Designing an antibody against an Acetobacter DUF3850 protein

The site on this DUF3850 domain-containing protein from Acetobacter posed a problem of mixed chemistry. Its strands and loops set hydrophobic side chains among lysines, arginines and acids, so a binder had to cover nonpolar surface while leaving each charge either a partner or access to water.

The target sequence was: MEHPSRREGVRHKLKIKPSYFAALKRGEKTCEIRLNDRDYRVGDVLDFAPIRDDGTYTGEVATYGVSHVLKDFEGLAEGYVALSLR

The starting antibody Fv was: VH: QVQLVQSGGGVVQPRRSLRLSCAASGFTLSKTALHWVRQAPGKGLEWVAVINWVWDVIYYADSVKGRFTVSRDNSKNTLYLQMNSLRAEDTSVYYCARGRYIFRIGGHVDSFFETWGQGTLVTVSS VL: QPVLTQPPSASGSPGQRVTISCSGSSSKIGLIRINWYQQLPGTAPKLLIYSNNKRPSGVPDRFSGSKSGTSASLAISGLQSEDEAVYYCAASENSDSDYIVFGGGTKLTVL

Modelled complex:
């Protein structure tokens, strides 16, 4: 299967808990920790869509840029990255 | 009660077209990810396509890319698979399936198919 | 892309316990949750286990799932003739991916 958009300026479509989404929108949440199975890089864009426990989307979307990637850090579990959002 | 009821299918000659339907009840089609999965006779499951409404993004397996098109009719709460330029290797039972999700600690989402349609046989033969 | 490998067949007698393995080829599979589907002859697949070890409502507790590293197992205790089916493991390609990868399936025969 082909995975588009895995290079410079890649747009990632991510699901998020509605409570975390609300915190993003309020400017309270500015960091995202994720398994780096998508090879996140500075300049990538994250499109978040909140999804309820029953698998339905709220219909909202918010977009944030990746300004920094922290990886291979002792305080992170193996394979995880911390993404700074702008 | 969540249900996916399939229709369409049948015997069709190579290079012809066929449209499969998958009607949803008990949930809003326009708010969920829906998949097509197929199974050739005597073979395993093969993922075919997914449509995710929020992003207007549709992904296809390489084996059908350019020949198959997924679409929807929100007024009928129905998903479609338009199959063009059919080949013998497209002979399969076609299933539609509703993607469901569970959040993991740390916000990640695991996906699975909780609800499946009953399947529709497509036979492509001369 | 992760590849999920299952033995093509398994067998057991009524009342016995059988296990069906599912091995991932990618180092990432150790972090991705495994689902199991049961396909009875002539029917659509049915969700049996999700998120490695959770049972949906209506699935008997004699079905159980486990995962260690990149290897997952489905266990069926108290084997019954109606358990004769093909069992598929499945996982998301990546976290948050809508794309699902299936194992090749294991045909369980009840002797």
């Amino acid at each position: 299967m082909e995975h588009p958009s895995r290079r410079e300026g890649v747009r990632h479509k991510l699901k998020i808990k509605p409570s975390y989404f609300a915190a993003l929108k309020r400017g309270e949440k500015t960091c995202e920790i994720r398994l780096n199975d998508r090879d996140y890089r500075v300049g990538d864009v994250l499109d978040f869509a909140p999804i309820r426990d029953d698998g339905t989307y709220t219909g909202e979307v918010a977009t944030y840029g990746v300004s920094h990637v922290l990886k291979d850090f002792e305080g992170l579990a193996e394979g995880y990255v911390a993404l700074s959002l702008r | 009660q969540v249900q996916l009821v399939q229709s369409g299918g049948g015997v069709v000659q190579p290079r012809r077209s066929l449209r499969l339907s998958c009607a949803a009840s008990g949930f809003t089609l326009s708010k969920t990810a829906l998949h097509w999965v197929r199974q050739a006779p005597g073979k395993g499951l093969e993922w075919v396509a997914v449509i995710n409404w929020v992003w207007d993004v549709i992904y296809y397996a390489d084996s059908v890319k350019g020949r198959f098109t997924v679409s929807r009719d929100n007024s009928k709460n129905t998903l479609y698979l338009q199959m063009n330029s059919l080949r013998a290797e497209d002979t399969s039972v076609y299933y539609c399936a509703r993607g469901r999700y569970i959040f993991r600690i740390g916000g990640h989402v695991d996906s699975f198919f909780e609800t499946w349609g009953q399947g529709t046989l497509v036979t492509v033969s001369s | 892309q992760p590849v999920l490998t299952q033995p093509p067949s398994a067998s057991g007698s009524p009342g016995q316990r059988v296990t069906i393995s599912c091995s991932g080829s990618s180092s990432k599979i150790g972090l991705i949750r495994i689902n199991w589907y049961q396909q009875l002859p002539g029917t659509a697949p049915k969700l049996l286990i999700y998120s490695n070890n959770k049972r949906p409502s209506g699935v008997p507790d004699r079905f159980s799932g486990s995962k260690s590293g990149t290897s997952a197992s489905l266990a069926i205790s108290g084997l019954q003739s109606e358990d004769e089916a093909v069992y598929y493991c499945a996982a998301s390609e990546n976290s948050d991916s809508d794309y699902i990868v299936f194992g090749g399936g294991t045909k369980l025969t009840v002797l």

The prefixes H: and L: mark the antibody's heavy and light chains, and target residues have none. Numbering runs sequentially along each chain. Every structure and every shift in binding, up or down, came from computation, and none was checked by experiment. At each step a script made replacements in the working design, the best one so far.

1. H:R100K + L:D96W scored below the starting design. L:D96 had formed a salt bridge with R34 and hydrogen-bonded to the K15 backbone, while H:R100 had bonded to the backbone of D54. Tryptophan cannot supply that negative charge, a plausible cost, but the variant could not be placed reliably, so its contacts were unknown.

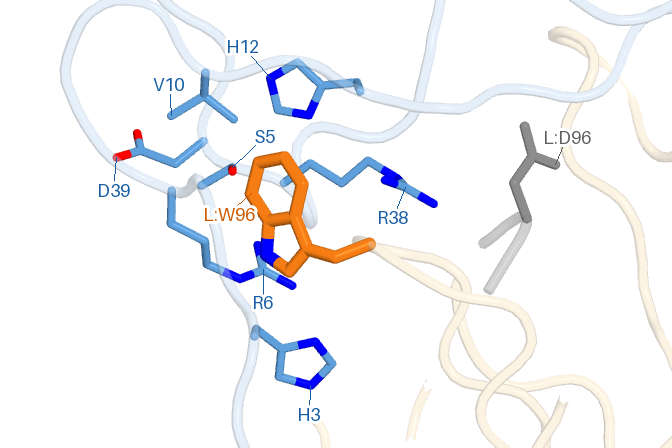
L:D96W, with the variant laid onto the earlier pose near H12, R38 and D39; the old side chain is gray, the new one orange and target residues blue. The close-ups each come from a single predicted structure, whose polar contacts are dashed; the text follows the consensus of the predictions, so the two can differ.

2. H:R98S + H:F103I + L:S95N was predicted to be damaging. H:F103 had rested against I16, K17 and I51, L:S95 had hydrogen-bonded to D37 and R38, and H:R98 had only grazed the target. No dependable model of the new complex emerged to show which replacement mattered.

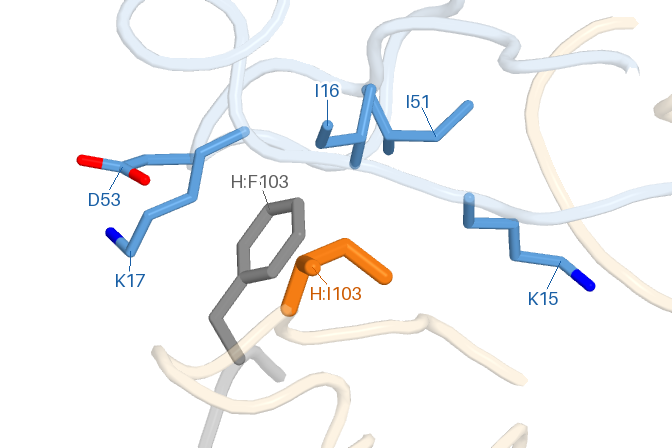
H:F103I beside K15, I16, K17 and I51.

3. With H:V54Y + H:R98G + L:D96A, predicted affinity was lower. H:V54 had touched Y57, and alanine removed the L:D96 carboxylate that had paired with R34. Losing that charge may have hurt, though the variant's binding geometry was uncertain. The start remained the working design.

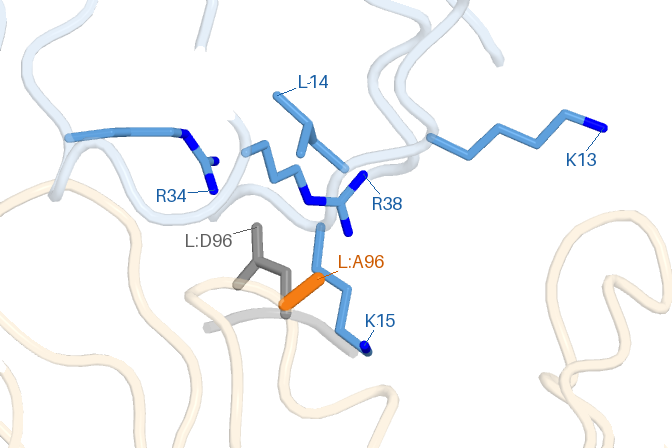
L:D96A near L14, K15, R34 and R38.

4. H:V57W + H:I105P + H:H108N scored above the start and became the working design. H:W57 kept valine's contact with K13 and extended to D47, suggesting that a broad ring covered these strands better. H:N108 preserved histidine's contacts with R34 and L35, and H:P105 merely brushed Y80. Elsewhere, H:W53 reached G59 and H:R100 let go of D54. No replacement could be credited alone.

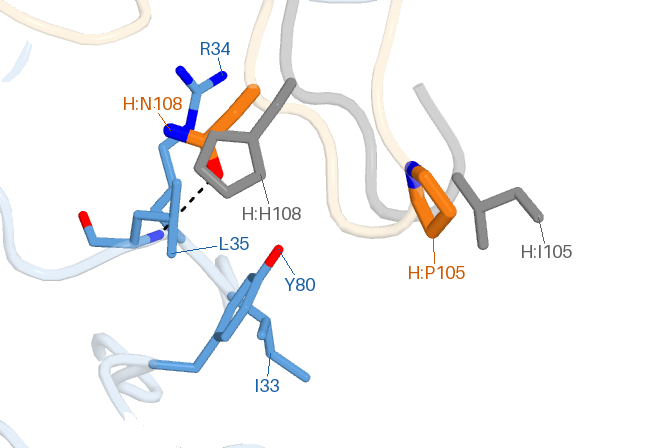
H:H108N + H:I105P with I33, R34, L35 and Y80.

5. H:T32Y + H:W53P was predicted to be advantageous, and both replacements were carried forward. Threonine had hardly reached G55 and T56, whereas tyrosine lay against both. Proline kept the contact with Y57 but gave up G59. H:K31 and H:Y101 also gained packing on this target loop, which may have outweighed the hydrogen bonds lost to D54 and R34.

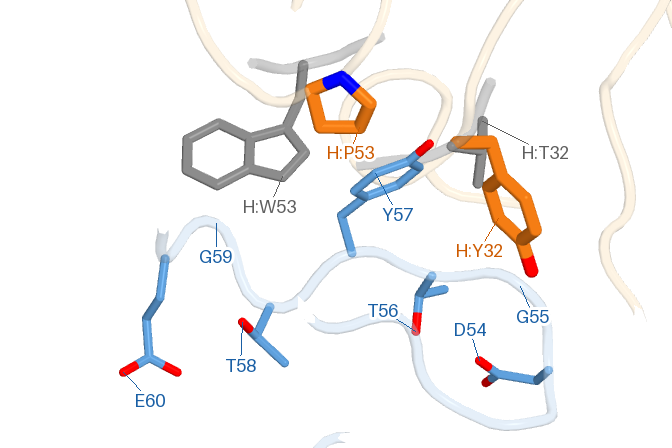
H:T32Y + H:W53P along G55, T56, Y57 and G59.

6. H:F103Y + L:D98E scored below the working design. Tyrosine added hydrogen bonds to the backbone of I16, K17 and I51 but lost packing on K15. Glutamate kept the K15 salt bridge and bonded to Y57, while H:D56 lost its salt bridge with K13. Polar groups must shed water to pair up, so the new bonds may have returned less than they cost.

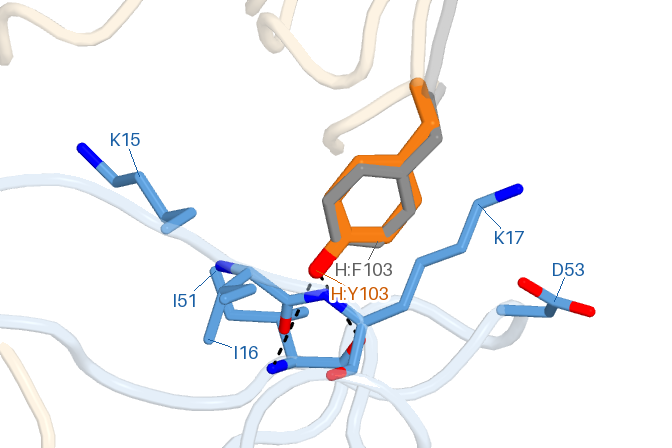
H:F103Y beside I16, K17 and I51.

7. For H:Y32R + L:D96E, predicted affinity was lower. Arginine bonded to the D54 backbone but no longer covered G55. Glutamate, one methylene longer than aspartate, paired with R38 instead of R34 and lost the backbone bond to K15, while neighboring L:S95 lost its bonds to D37. This suggested that reach mattered here as well as charge.

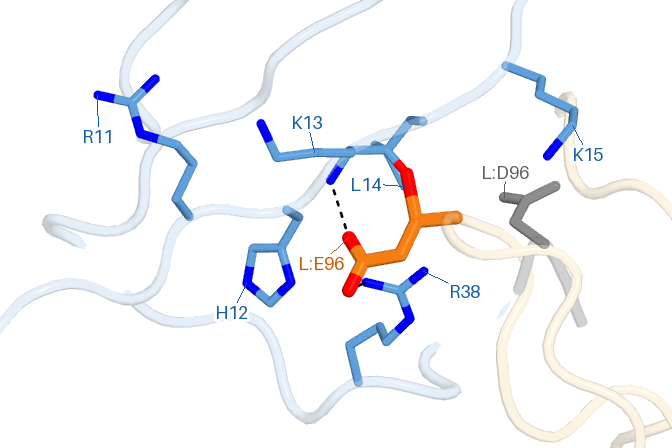
L:D96E near K13, L14, K15 and R38, with the old binder laid onto the new pose.

8. H:K31E + H:V54I was predicted to be tolerated, with no clear gain, and was not kept. H:E31 held Y57 through the same backbone-to-backbone hydrogen bond as lysine, an interaction that needs no particular side-chain charge. Isoleucine spread from valine's contact with V61 onto A49, Y57 and G59. The contacts did not explain why that wider coverage brought no net benefit.

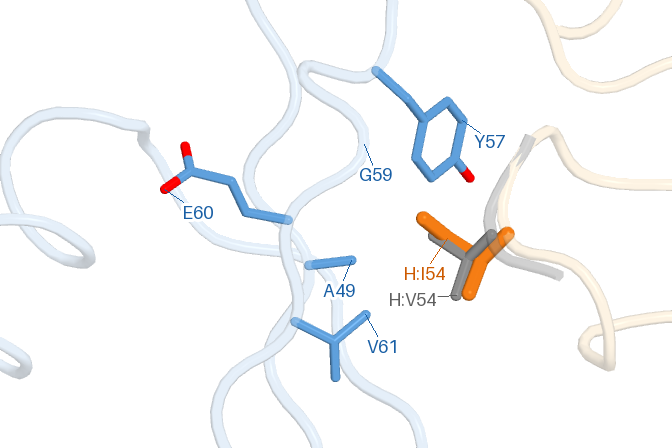
H:V54I among A49, Y57, G59 and V61.

9. H:V54I + H:F103I gave higher predicted affinity and became the working design. H:I54 again covered A49, Y57, G59 and V61, while H:I103 stayed against K15, I16 and K17 but released I51. H:N108 traded its hydrogen bond to L35 for one to Y80. Since step 8 had shared H:V54I, the difference presumably lay in adding H:F103I, retaining H:K31, or both.

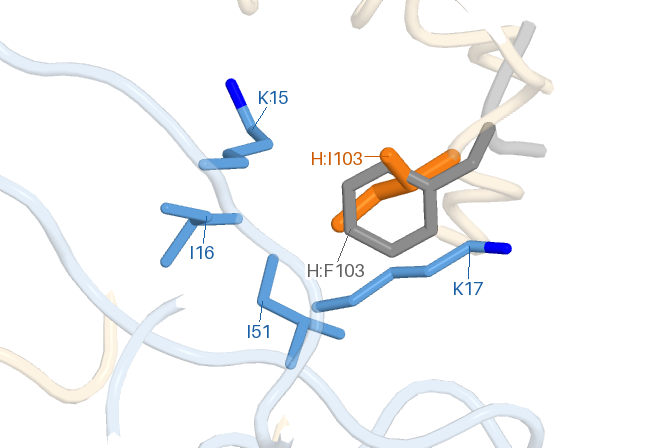
H:F103I with K15, I16, K17 and I51.

10. H:R100Y + H:G107S + L:N94S scored about level with the working design and was set aside. Tyrosine kept arginine's bond to the D53 backbone and added packing on D54 and G55. H:S107 bonded to E32 and leaned on R34, while L:S94 largely withdrew from D37. These changes were apparently minor or offset one another.

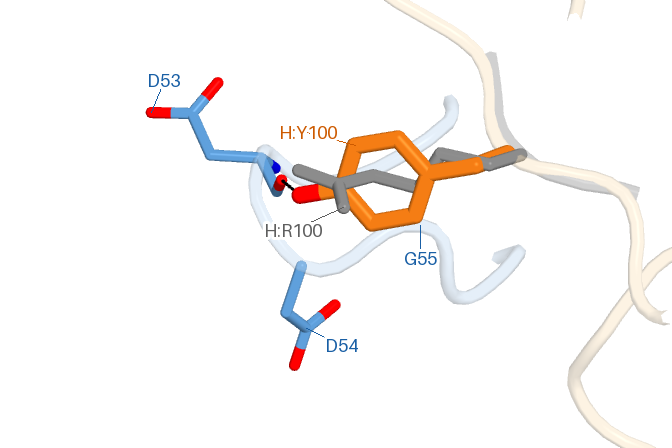
H:R100Y next to D53, D54 and G55.

11. H:V109L + L:N94G + L:S95R was predicted to be severely damaging. Leucine met K15 as valine had, but glycine scarcely touched D37. Arginine kept the backbone bond to D37 while losing serine's side-chain bond to it and the contact with L35. A small hydroxyl seemed to suit that spot better than a long cation, although packing also shifted around H:I54 and H:W57.

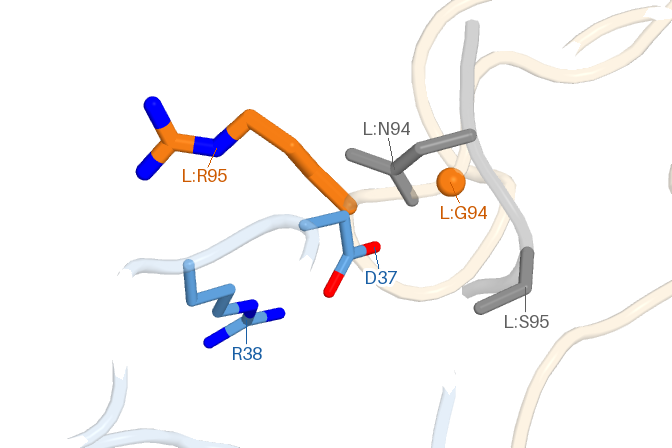
L:S95R + L:N94G near D37 and R38, with the old binder laid onto the new pose.

12. With H:W57E + H:Y101V + H:I103W, predicted affinity was far lower. H:E57 retained K13 but lost D47 and A49, and H:V101 retained K15 but lost I51 and Y57. The hydrogen bond from H:N52 to Y57 also disappeared. H:W103 picked up I51, probably too little to compensate for removing two well-packed aromatic side chains.

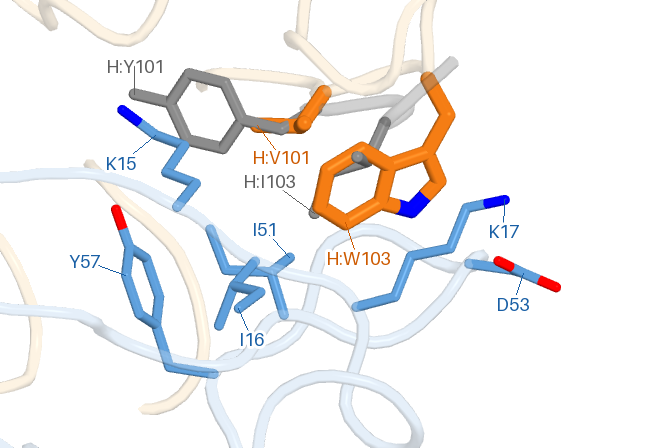
H:I103W + H:Y101V with K15, K17, I51 and Y57.

13. H:R100Y + L:L31Y left predicted affinity essentially unchanged, and the working design stood. L:Y31 kept leucine's contact with L35, reached Y80 and hydrogen-bonded to the E78 backbone. H:Y100 still bonded to the D53 backbone and added contact with D54. As in step 10, extra contacts alone did not foretell the outcome.

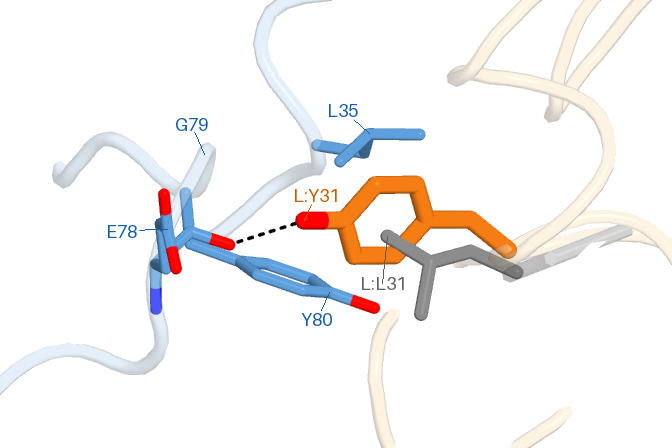
L:L31Y beside L35, E78 and Y80.

14. H:D56F + H:G107N + L:D98I scored far below the working design. H:F56 gained a backbone bond to K13, and H:N107 bonded to E32 and the I33 backbone. Isoleucine, however, abolished the salt bridge from L:D98 to K15, and L:D96 stopped packing against that lysine. Depriving K15 of its partner was a likely cost, though it was not tested separately.

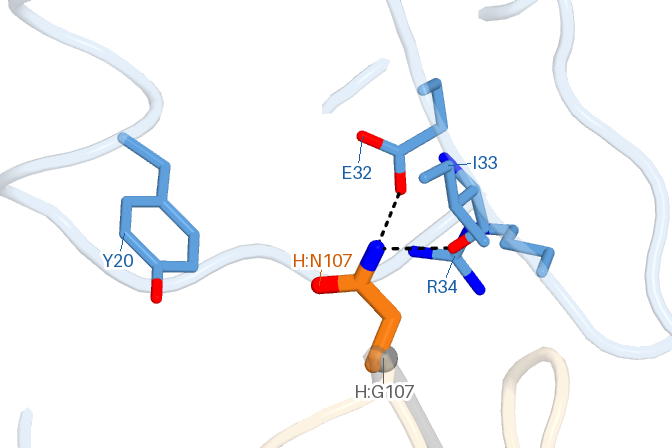
H:G107N near E32, I33 and R34.

15. H:I54F + L:L31Y + L:N94S was predicted to be advantageous, and all three were adopted. Phenylalanine covered the same A49, Y57, G59 and V61 patch with a larger, flatter surface. L:Y31 again reached E78 and Y80, and L:S94 eased away from D37. Both light-chain replacements had appeared in neutral steps, which pointed toward H:F54 or the combination without isolating either.

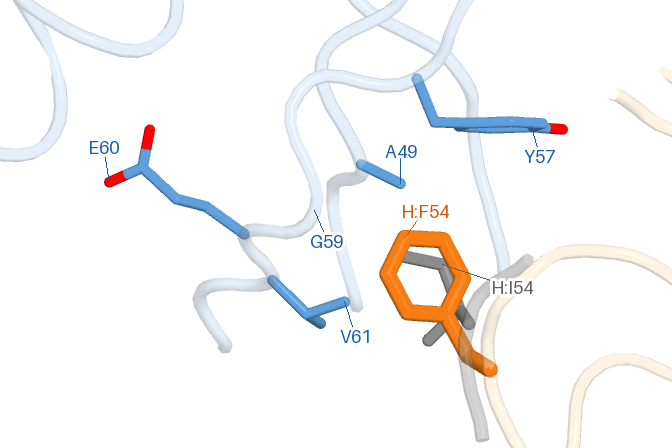
H:I54F among A49, Y57, G59 and V61.

16. For H:F54T + H:R100Y + H:I103Y, predicted affinity was much lower. Threonine held only V61 of phenylalanine's patch, and H:Y100 barely reached D53, where arginine had hydrogen-bonded. H:Y103 bonded to the backbone of I16 and I51 but left K15, echoing step 6. L:Y31 also lost E78 and Y80. Reduced packing in several places was a plausible explanation.

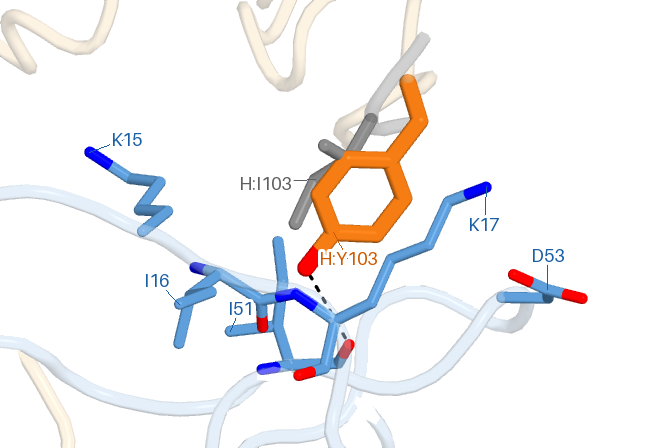
H:I103Y beside K15, I16, K17 and I51.

The best design overall came from step 15 and scored far above the start, with a confidently predicted interface. It carried H:T32Y + H:W53P + H:V54F + H:V57W + H:F103I + H:I105P + H:H108N + L:L31Y + L:N94S.

Its sequence was: VH: QVQLVQSGGGVVQPRRSLRLSCAASGFTLSKYALHWVRQAPGKGLEWVAVINPFWDWIYYADSVKGRFTVSRDNSKNTLYLQMNSLRAEDTSVYYCARGRYIIRPGGNVDSFFETWGQGTLVTVSS VL: QPVLTQPPSASGSPGQRVTISCSGSSSKIGYIRINWYQQLPGTAPKLLIYSNNKRPSGVPDRFSGSKSGTSASLAISGLQSEDEAVYYCAASESSDSDYIVFGGGTKLTVL

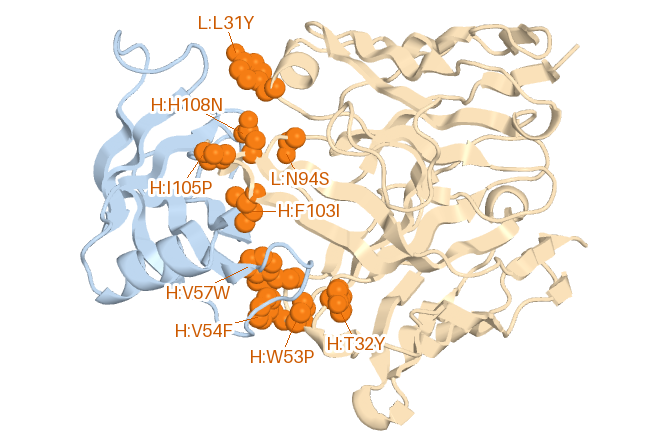
The whole final complex, with the target pale blue, the binder pale orange and side chains that differ from the start as orange spheres.

What, then, did this target want from a binder? Replacements always came in groups, so each preference was an inference. The predictions favored broad nonpolar coverage from the heavy chain: H:F54 over A49, Y57, G59 and V61, H:W57 across K13, L14, D47 and A49, and H:Y32 against G55 and T56. H:Y101, H:I103 and H:V109 packed around K15, while H:N52 and the backbone of H:K31 hydrogen-bonded to Y57.

From the light chain, the predictions favored short, precisely placed polar groups. L:D96 and L:D98 supplied negative charge to K15, with L:D96 also pairing with R34, and the small L:S95 bonded to D37. L:Y31 was accommodated against L35 and Y80, and L:N94 could give way to serine.

The predictions disfavored combinations that removed or lengthened either of those aspartates, enlarged L:S95, shrank the aromatics at H:54, H:57 or H:101, or put tyrosine or tryptophan at H:103. New hydrogen bonds often brought no predicted gain. The favored designs extended their packing while keeping the short acids beside K15 and R34.